# Reshaping an antibody Fv against a Dechloromonas HPt domain

Our target is an HPt domain-containing protein from Dechloromonas: MQTKRSLAMTYPMEPGSSFKTINLDYLLTNLGGNAGAAKRLVGMYLSNQPTLLDSLDQGISNADLRAIKQAVHDIRGSCVLFSANACLVLARRIEDGLRQMAPDTLPGGVLNDDLMADCLSLRQAVVAMGDELRTVLAVELPGAD

Our starting antibody Fv is: VH: QVQLVQSGAEVKKPGSSVKVSCKASGYDFDIGFSHWVRQAPGQGLEWIGYILHMFSFSEYNQKFKDKATITADESTNTAYMELSSLRSEDTAVYYCARQEEGLVYWGQGTLVTVSS VL: DIQMTQSPSTLSASVGDRVTITCSASSSVSYLHWYQQKPGKAPKLLIYTTSNLASGVPARFSGSGSGTEFTLTISSLQPDDFATYYCHQNNGDVATFGQGTKVEVK

Backbone model:
């Protein structure tokens, strides 16, 4: 059970730097303050992000609810890892919406308007998360801090 | 409640290999780091490595880099650790543990005995 | 590799005693966790991220420290607290445990 996270950890970054989507302090805390491991993990995610987005795009294009469910599940994991709350809320809403649909009602059917809108919003949130994570690779993080 | 259930005890000959499993069950168990820790008889805890299930992202204690291979199957919430080229010094209880804020959930341990 | 050295290795104490265990790192670490282990059982998390009590851990346990020096304190030892205690750091490349401190009945 997760009880509390310290937000007292800060990085010696350029003035005016901020993250709107991700929580870098959360990531570093889970990695024991290891900036090198954090950058390696961010790099691995960014290398895989095009595959995640493509999987979501294919699911949407084919109205393939099973494929959308899998793609959103994988994206949700990334949202949790980087504490991207806005992205996480969208992913959970899509998962809940899919759960409320009859399993065989739309195998290759048409997505309803609300589900489509949420999927497109999630896609945009994932792109924004990736842009912020690229900034993490470009900045100099404290070592054990 | 999250529970980690490990595979049963193993008796192995020197030079062989063993694969220990750690299946997670419980509410909200999706994401995180699975750690492996060993404890030789009468000894302290020794960290082997971890894997982040989502990306197969892993890190190893250098001592175990050529000994242990940690893998995961996200679809079954199961982590695996394979030990190769077993020696008598590898006789230990092997624990899996899941990280949230520290190693919160621990498996019951798997005794691996290596003897001729 | 960061080496963690606990002191003392063994500690004899009575119920009601204030017990302090130290953990020294060979180089600076950001965070440290404390575990309790009883014979035949898996370790149990006591303190995470230096000073936070894990769920269900009594308030008599506390942790503090930074840099290379960390402490676990039991303010008033109870019968359930006789066990072995380990510190643990995970700076991403190599996580290490201290060698353990056995707290036993005087």
């Amino acid at each position: 059970m997760q009880t509390k996270r310290s937000l007292a950890m800060t990085y010696p970054m350029e003035p005016g730097s901020s993250f709107k989507t991700i929580n870098l302090d959360y990531l570093l805390t889970n990695l024991g303050g290891n900036a090198g491991a954090a950058k390696r993990l961010v790099g691995m995610y960014l290398s895989n992000q095009p595959t995640l987005l493509d999987s979501l795009d294919q699911g949407i294009s084919n109205a393939d609810l099973r494929a959308i469910k899998q793609a959103v599940h994988d994206i949700r994991g990334s949202c949790v890892l980087f504490s991207a709350n806005a992205c996480l809320v969208l992913a959970r809403r899509i998962e809940d919406g899919l759960r409320q649909m009859a399993p065989d009602t739309l195998p290759g059917g048409v997505l309803n308007d609300d589900l489509m809108a949420d999927c497109l919003s999630l896609r945009q949130a994932v792109v924004a998360m990736g842009d912020e994570l690229r900034t993490v690779l470009a900045v100099e993080l404290p070592g054990a801090d | 409640q999250v529970q980690l259930v490990q595979s049963g005890a193993e008796v192995k000959k020197p030079g062989s290999s063993v694969k220990v499993s750690c299946k997670a069950s419980g509410y909200d168990f999706d994401i995180g780091f699975s750690h492996w820790v060993r404890q030789a008889p009468g000894q302290g805890l020794e960290w082997i490595g971890y894997i982040l299930h989502m990306f197969s992202f892993s890190e190893y204690n250098q001592k175990f880099k050529d000994k242990a291979t940690i893998t995961a199957d996200e679809s079954t919430n199961t982590a695996y650790m394979e030990l190769s080229s077993l020696r008598s010094e590898d006789t230990a209880v092997y624990y899996c543990a899941r990280q949230e804020e520290g190693l919160v959930y621990w498996g019951q341990g798997t005794l691996v005995t290596v003897s001729s | 590799d960061i080496q963690m050295t606990q002191s003392p290795s063994t500690l004899s104490a009575s119920v009601g005693d204030r017990v302090t265990i130290t953990c020294s790192a060979s180089s600076s670490v950001s965070y440290l966790h404390w575990y309790q282990q009883k014979p035949g059982k898996a370790p149990k998390l006591l303190i995470y991220t230096t000073s936070n009590l894990a769920s269900g851990v009594p308030a008599r346990f506390s942790g503090s420290g930074s840099g290379t020096e960390f402490t676990l304190t039991i303010s008033s030892l109870q019968p359930d607290d006789f066990a072995t205690y380990y510190c643990h750091q995970n700076n991403g490349d190599v996580a290490t445990f201290g060698q353990g401190t056995k707290v036993e009945v005087k």

The site is a mostly helical surface. VH lays hydrophobic side chains on target L31, L41, M44, Y45, V80 and L81, while VL touches the target loop at G32 and G33. Acidic antibody residues pair with target R40 and R76.

Antibody residues carry VH or VL and are numbered sequentially along each chain; all others belong to the target. Every structure and outcome we discuss is computed, not measured. Each mutant is built on the best design so far, the incumbent.

## VH E101->V and VL Y31->F

Relative to the starting design, these swaps make a far better predicted binder. VH E101 only grazes the target, whereas valine rests on T29 and hydrogen-bonds to N30 through its backbone. VL F31 keeps G32 and trades G33 for T29. Less polar side chains may fit this helix end more snugly, though we cannot divide the credit. Both swaps carry forward.

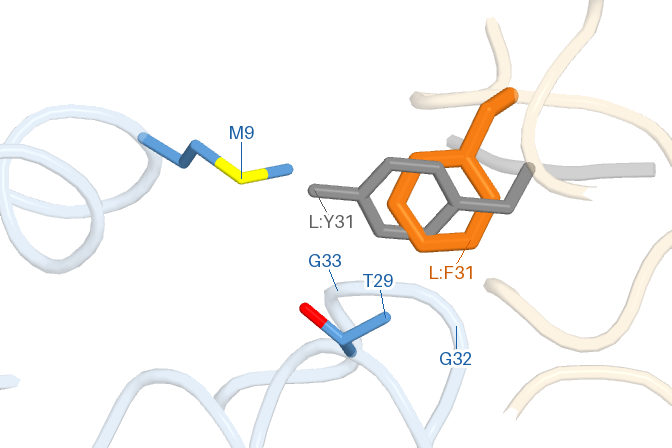
VL Y31->F beside target T29, G32 and G33, with the old side chain gray, the new one orange and the target blue. These views use one predicted model apiece and draw its polar contacts as dashes; the text counts only contacts that most of the models share.

## VH Q99->H and VL D93->W

Judged against the incumbent, this mutant's predicted hold is far looser. VH H99 still bonds to the N30 backbone but no longer packs against that residue. VL W93 reaches L31, R40 and L41, giving up aspartate's salt bridge to R40 and hydrogen bond to N34, and the pose shifts. Added bulk may be poor compensation for those polar links.

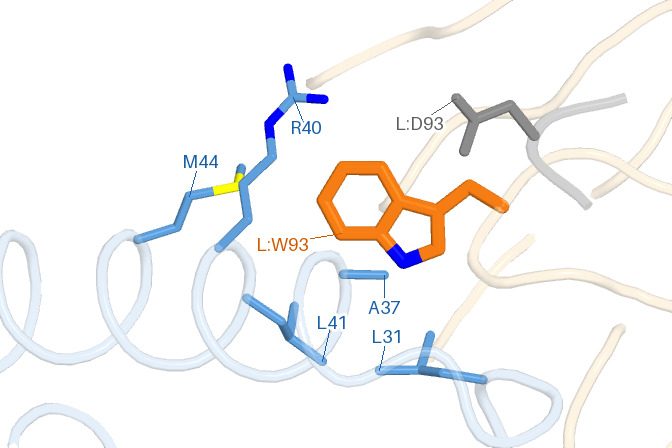
VL D93->W near target L31, R40 and L41, with the old binder laid onto the new pose.

## VH F57->M and VL D93->Y

Our verdict on this pair is a predicted setback. Methionine keeps VH F57's contacts with L41 and M44. VL Y93 lies against N34, A37 and R40 and bonds to the nearby backbone, but the salt bridge goes and the pose moves. Again, the missing charge is a plausible cause.

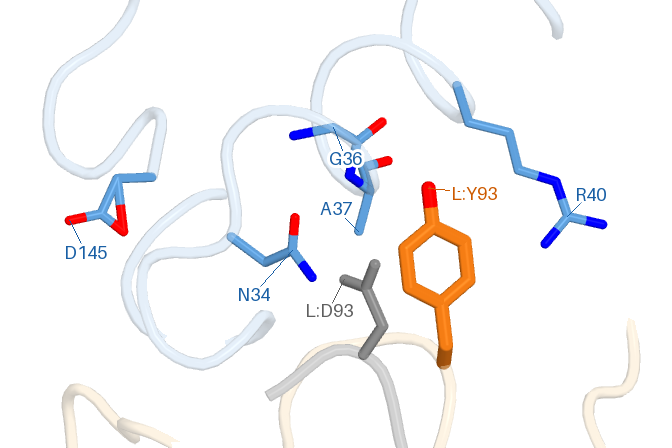
VL D93->Y beside target N34, A37 and R40.

## VL F31->A and VL N91->R

Together these make a far poorer predicted binder, with no reliable pose. Alanine removes the ring covering T29 and G32, and arginine replaces a compact asparagine bonded to the G32 and G33 backbone. Either could unseat the loop.

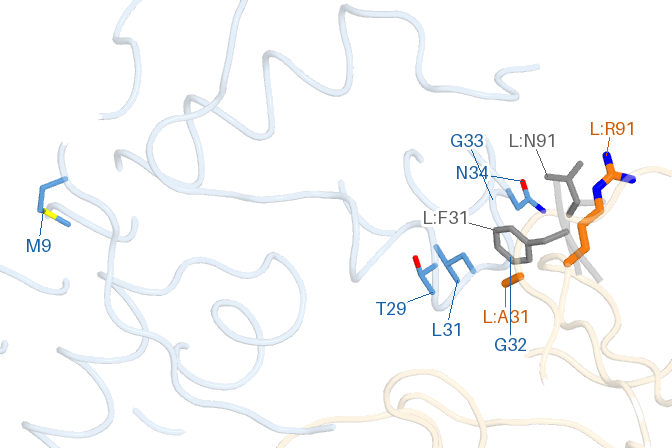
VL F31->A and VL N91->R around target T29, G32 and G33.

## VH E59->M and VL F31->R

Here the modelled grip is much weaker, and the placement is uncertain. Methionine cannot keep VH E59's salt bridge to R40, while arginine puts a flexible, charged chain where a flat ring meets T29 and G32.

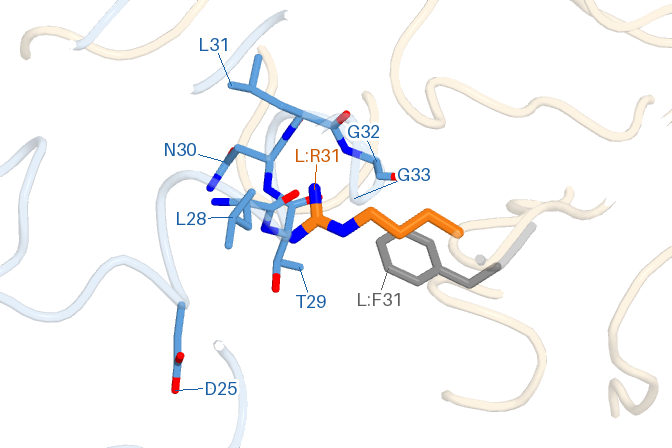
VL F31->R near target T29 and G32, with the mutant laid onto the earlier pose.

## VH F55->L and VH Q99->G

These swaps amount to a large predicted setback, leaving no dependable pose. Leucine offers less surface than the ring lying on M44 and Y45, and glycine removes the side chain that bonds to the N30 backbone. Both may leave gaps.

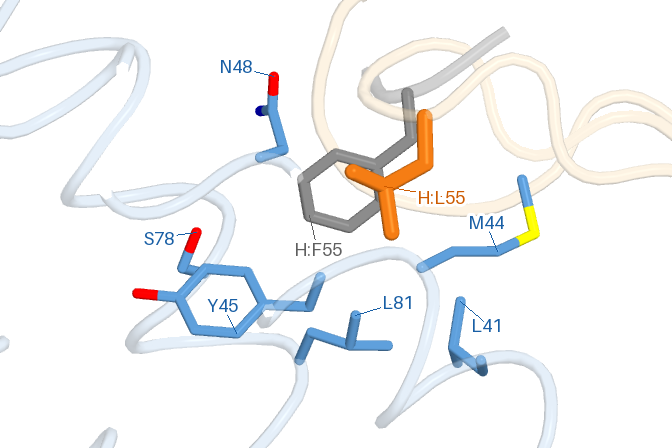
VH F55->L beside target M44 and Y45.

## VL N91->W and VL G92->R

Compared with the incumbent, this is predicted to be a far poorer binder, without a trustworthy pose. Tryptophan replaces the amide bonded to G32 and G33, and arginine replaces a glycine skimming N34. The target loop may lack room for such bulk.

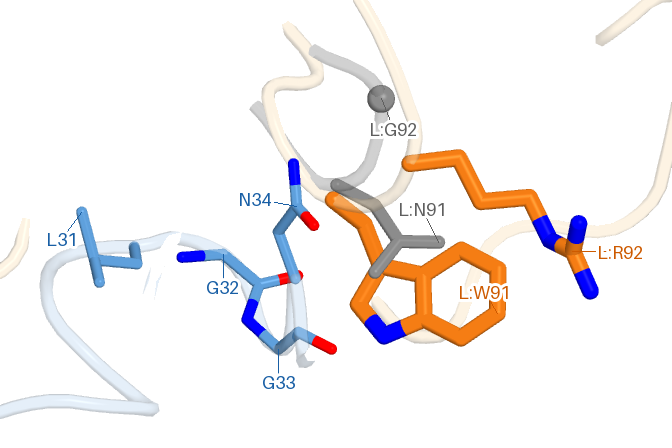
VL N91->W and VL G92->R by target G32, G33 and N34, with the mutant laid onto the earlier pose.

## VH I31->F and VH L52->G

The computed hold is far looser, and the Fv finds no convincing position. In the incumbent, VH I31 sits on G77 and V80, and VH L52 on L81. A ring might crowd the first spot, while glycine probably hollows out the second.

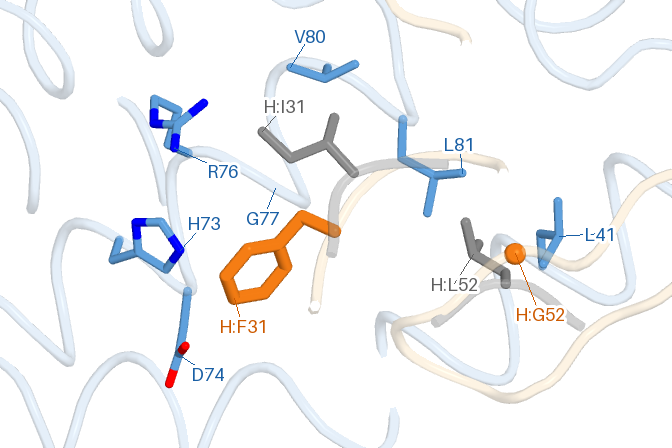
VH I31->F and VH L52->G near target G77, V80 and L81.

## VL F31->W and VL G92->Y

This pair is a major predicted setback, again with an unresolved pose. Tryptophan enlarges the ring on T29 and G32, and tyrosine adds another beside N34. Being aromatic is apparently not enough, although either swap could be responsible.

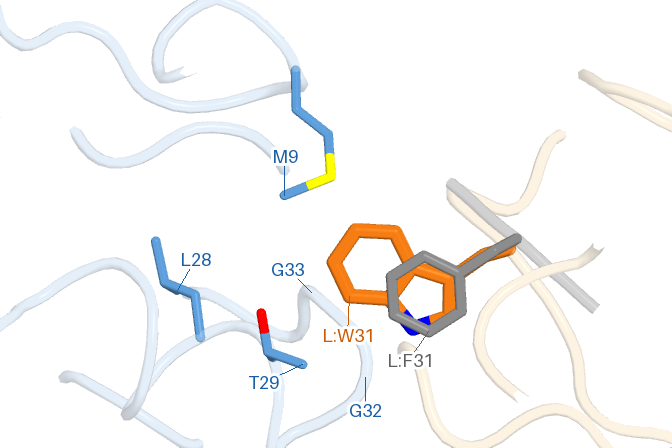
VL F31->W beside target T29, G32 and G33.

## VH F33->Y and VL G92->I

The result is a much poorer predicted binder that cannot be placed with confidence. Tyrosine brings a hydroxyl among L31, L41 and L81, where it may lack a partner. Isoleucine could restrict a turn that glycine leaves flexible.

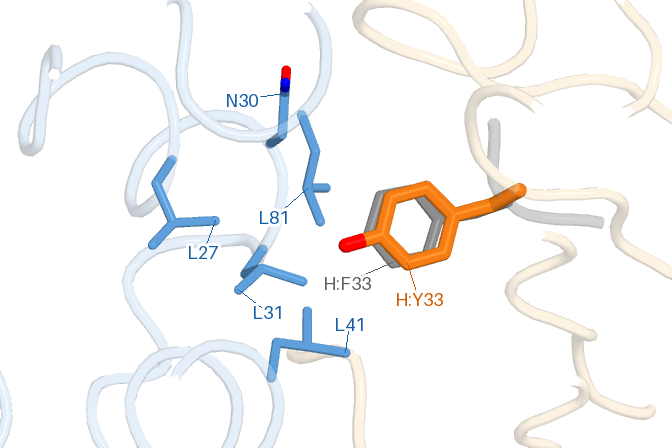
VH F33->Y among target L31, L41 and L81.

## VH E100->D and VL A54->Q

Against the incumbent, the predicted hold is firmer. VH E100 merely brushes N30, but the shorter aspartate hydrogen-bonds to Y26. Neither residue at VL 54 makes steady contact, so the new bond is a tempting explanation, though unproven. We keep both swaps.

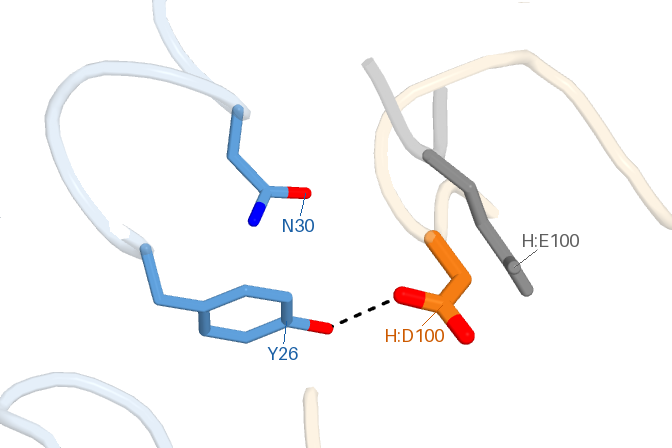
VH E100->D near target Y26 and N30.

## VH G32->H and VH M54->L

In prediction, this is a neutral change. Histidine gains contact with G77, and leucine adds D74 to methionine's G77 and S78. Meanwhile VH F55 trades L81 for N48. More contact does not automatically help, and the incumbent stays.

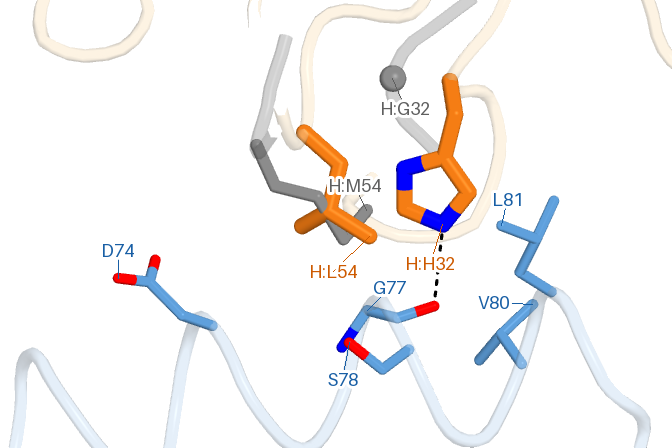
VH G32->H and VH M54->L by target D74, G77 and S78.

## VL N90->H and VL N91->Q

These swaps make a far poorer modelled binder. The asparagines bond to the N30 and G32 backbone; histidine only skims the loop, and glutamine just rests on G33. The VH D100 bond to Y26 also disappears. Reach seems to matter, since glutamine is just one carbon longer than asparagine.

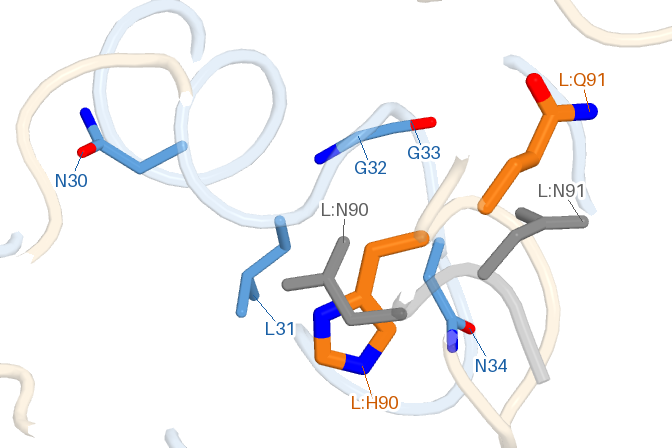
VL N90->H and VL N91->Q along target N30 to N34.

## VH E59->H and VL G92->S

This mutant's predicted hold is neither firmer nor looser. Histidine loses the R40 salt bridge, and serine, like glycine, hardly touches N34. That bridge therefore looks dispensable, which casts more suspicion on VL F31->R in the earlier VH E59->M mutant. The incumbent stays.

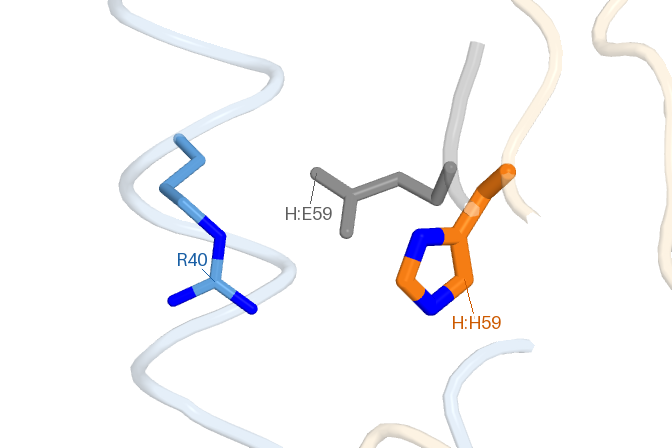
VH E59->H beside target R40.

## VH V104->D and VL G92->S

This combination is a predicted improvement. Valine has no steady contact, while aspartate just reaches K4, perhaps favoring that lysine through opposite charge. Serine still only grazes N34, but VL N91 regains a bond to the G33 backbone. The direct contacts are too faint to settle the cause. Both swaps enter the incumbent.

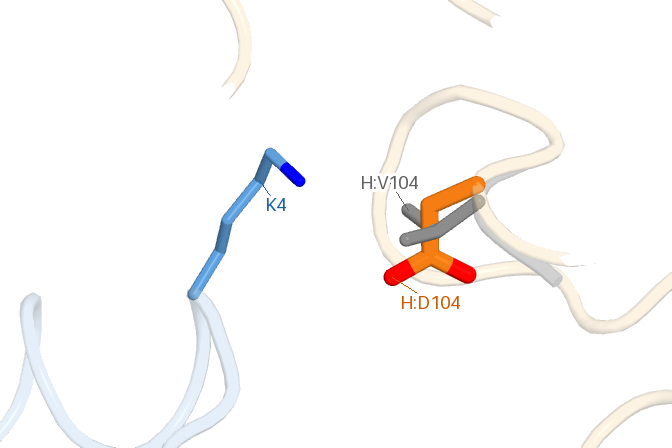
VH V104->D near target K4, with the old binder laid onto the new pose.

## VL Q54->Y and VL N91->Q

Relative to the new incumbent, this is a poorer predicted binder. VL Q54 now hydrogen-bonds to K4, and tyrosine loses that link. Glutamine at VL 91 again misses asparagine's backbone bonds. The pose shifts, and VH Q99 lets go of the N30 backbone, suggesting these polar contacts help position the Fv.

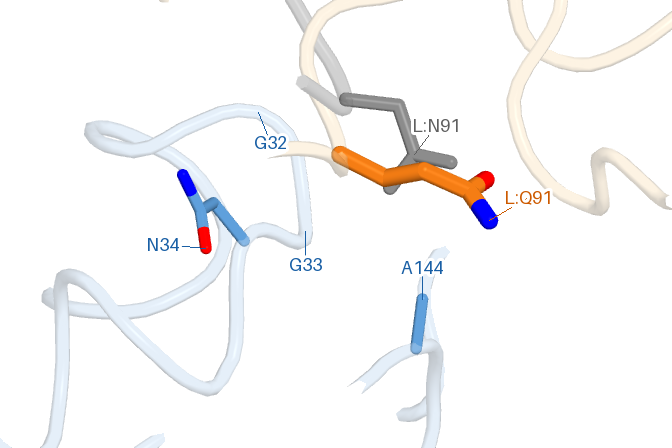
VL N91->Q beside target G32, G33 and N34.

## VH F33->W and VL D93->N

The predicted hold is far looser. Tryptophan keeps L81 and reaches L27, N30 and L31, but leaves L41. Asparagine still hydrogen-bonds to R40, yet loses the charge pairing and the N34 bond. Crowding, lost charge or both could explain it.

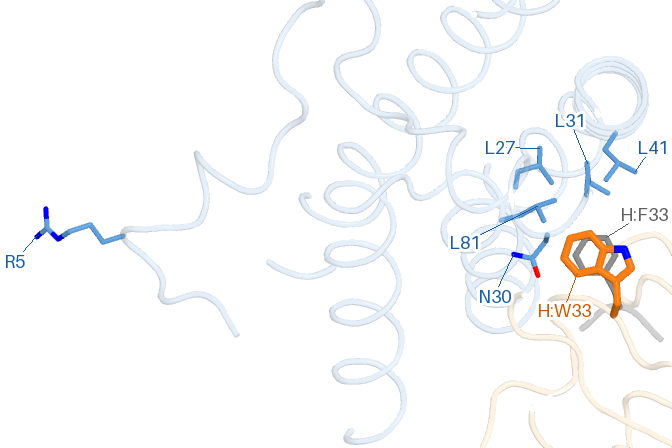
VH F33->W among target L27, N30, L31, L41 and L81.

## What this target asks of a binder

The best design carries VH E100->D, E101->V and V104->D with VL Y31->F, A54->Q and G92->S. It is predicted to bind far better than the start, with a confidently modelled interface: VH: QVQLVQSGAEVKKPGSSVKVSCKASGYDFDIGFSHWVRQAPGQGLEWIGYILHMFSFSEYNQKFKDKATITADESTNTAYMELSSLRSEDTAVYYCARQDVGLDYWGQGTLVTVSS VL: DIQMTQSPSTLSASVGDRVTITCSASSSVSFLHWYQQKPGKAPKLLIYTTSNLQSGVPARFSGSGSGTEFTLTISSLQPDDFATYYCHQNNSDVATFGQGTKVEVK

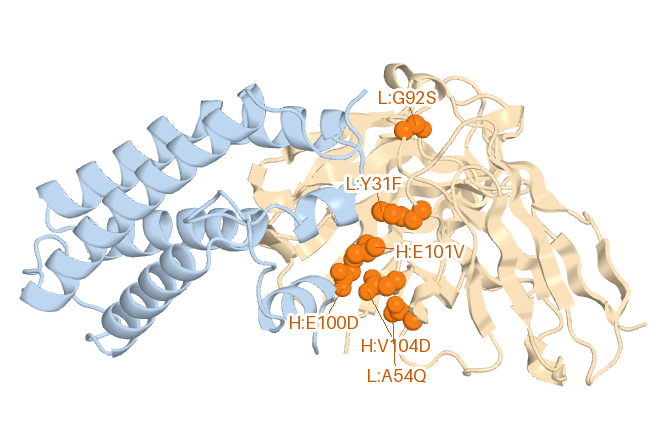
The final complex, with the target pale blue, the binder pale orange and side chains that differ from the start as orange spheres.

The predictions favor a hydrophobic center: VH F33 and L52 on target L41 and L81, VH I31 on G77 and V80, and VH F55 and F57 around M44. Along target T29 to G33, they favor VH V101 and VL F31 for packing, with VH Q99 and VL N91 amides bonding to the backbone.

Around the rim, they favor VL D93 for target R40 and N34, VH D100 for Y26, and VL Q54 for K4, with VH D104 nearby. An acid, VH D28, also meets target R76, while VH E59 appears more negotiable.

They argue against removing the charge at VL 93, lengthening VL N91, going much beyond serine at VL 92, or departing from phenylalanine at VH 33 and VL 31. Because the swaps come in pairs, each of these preferences remains an inference.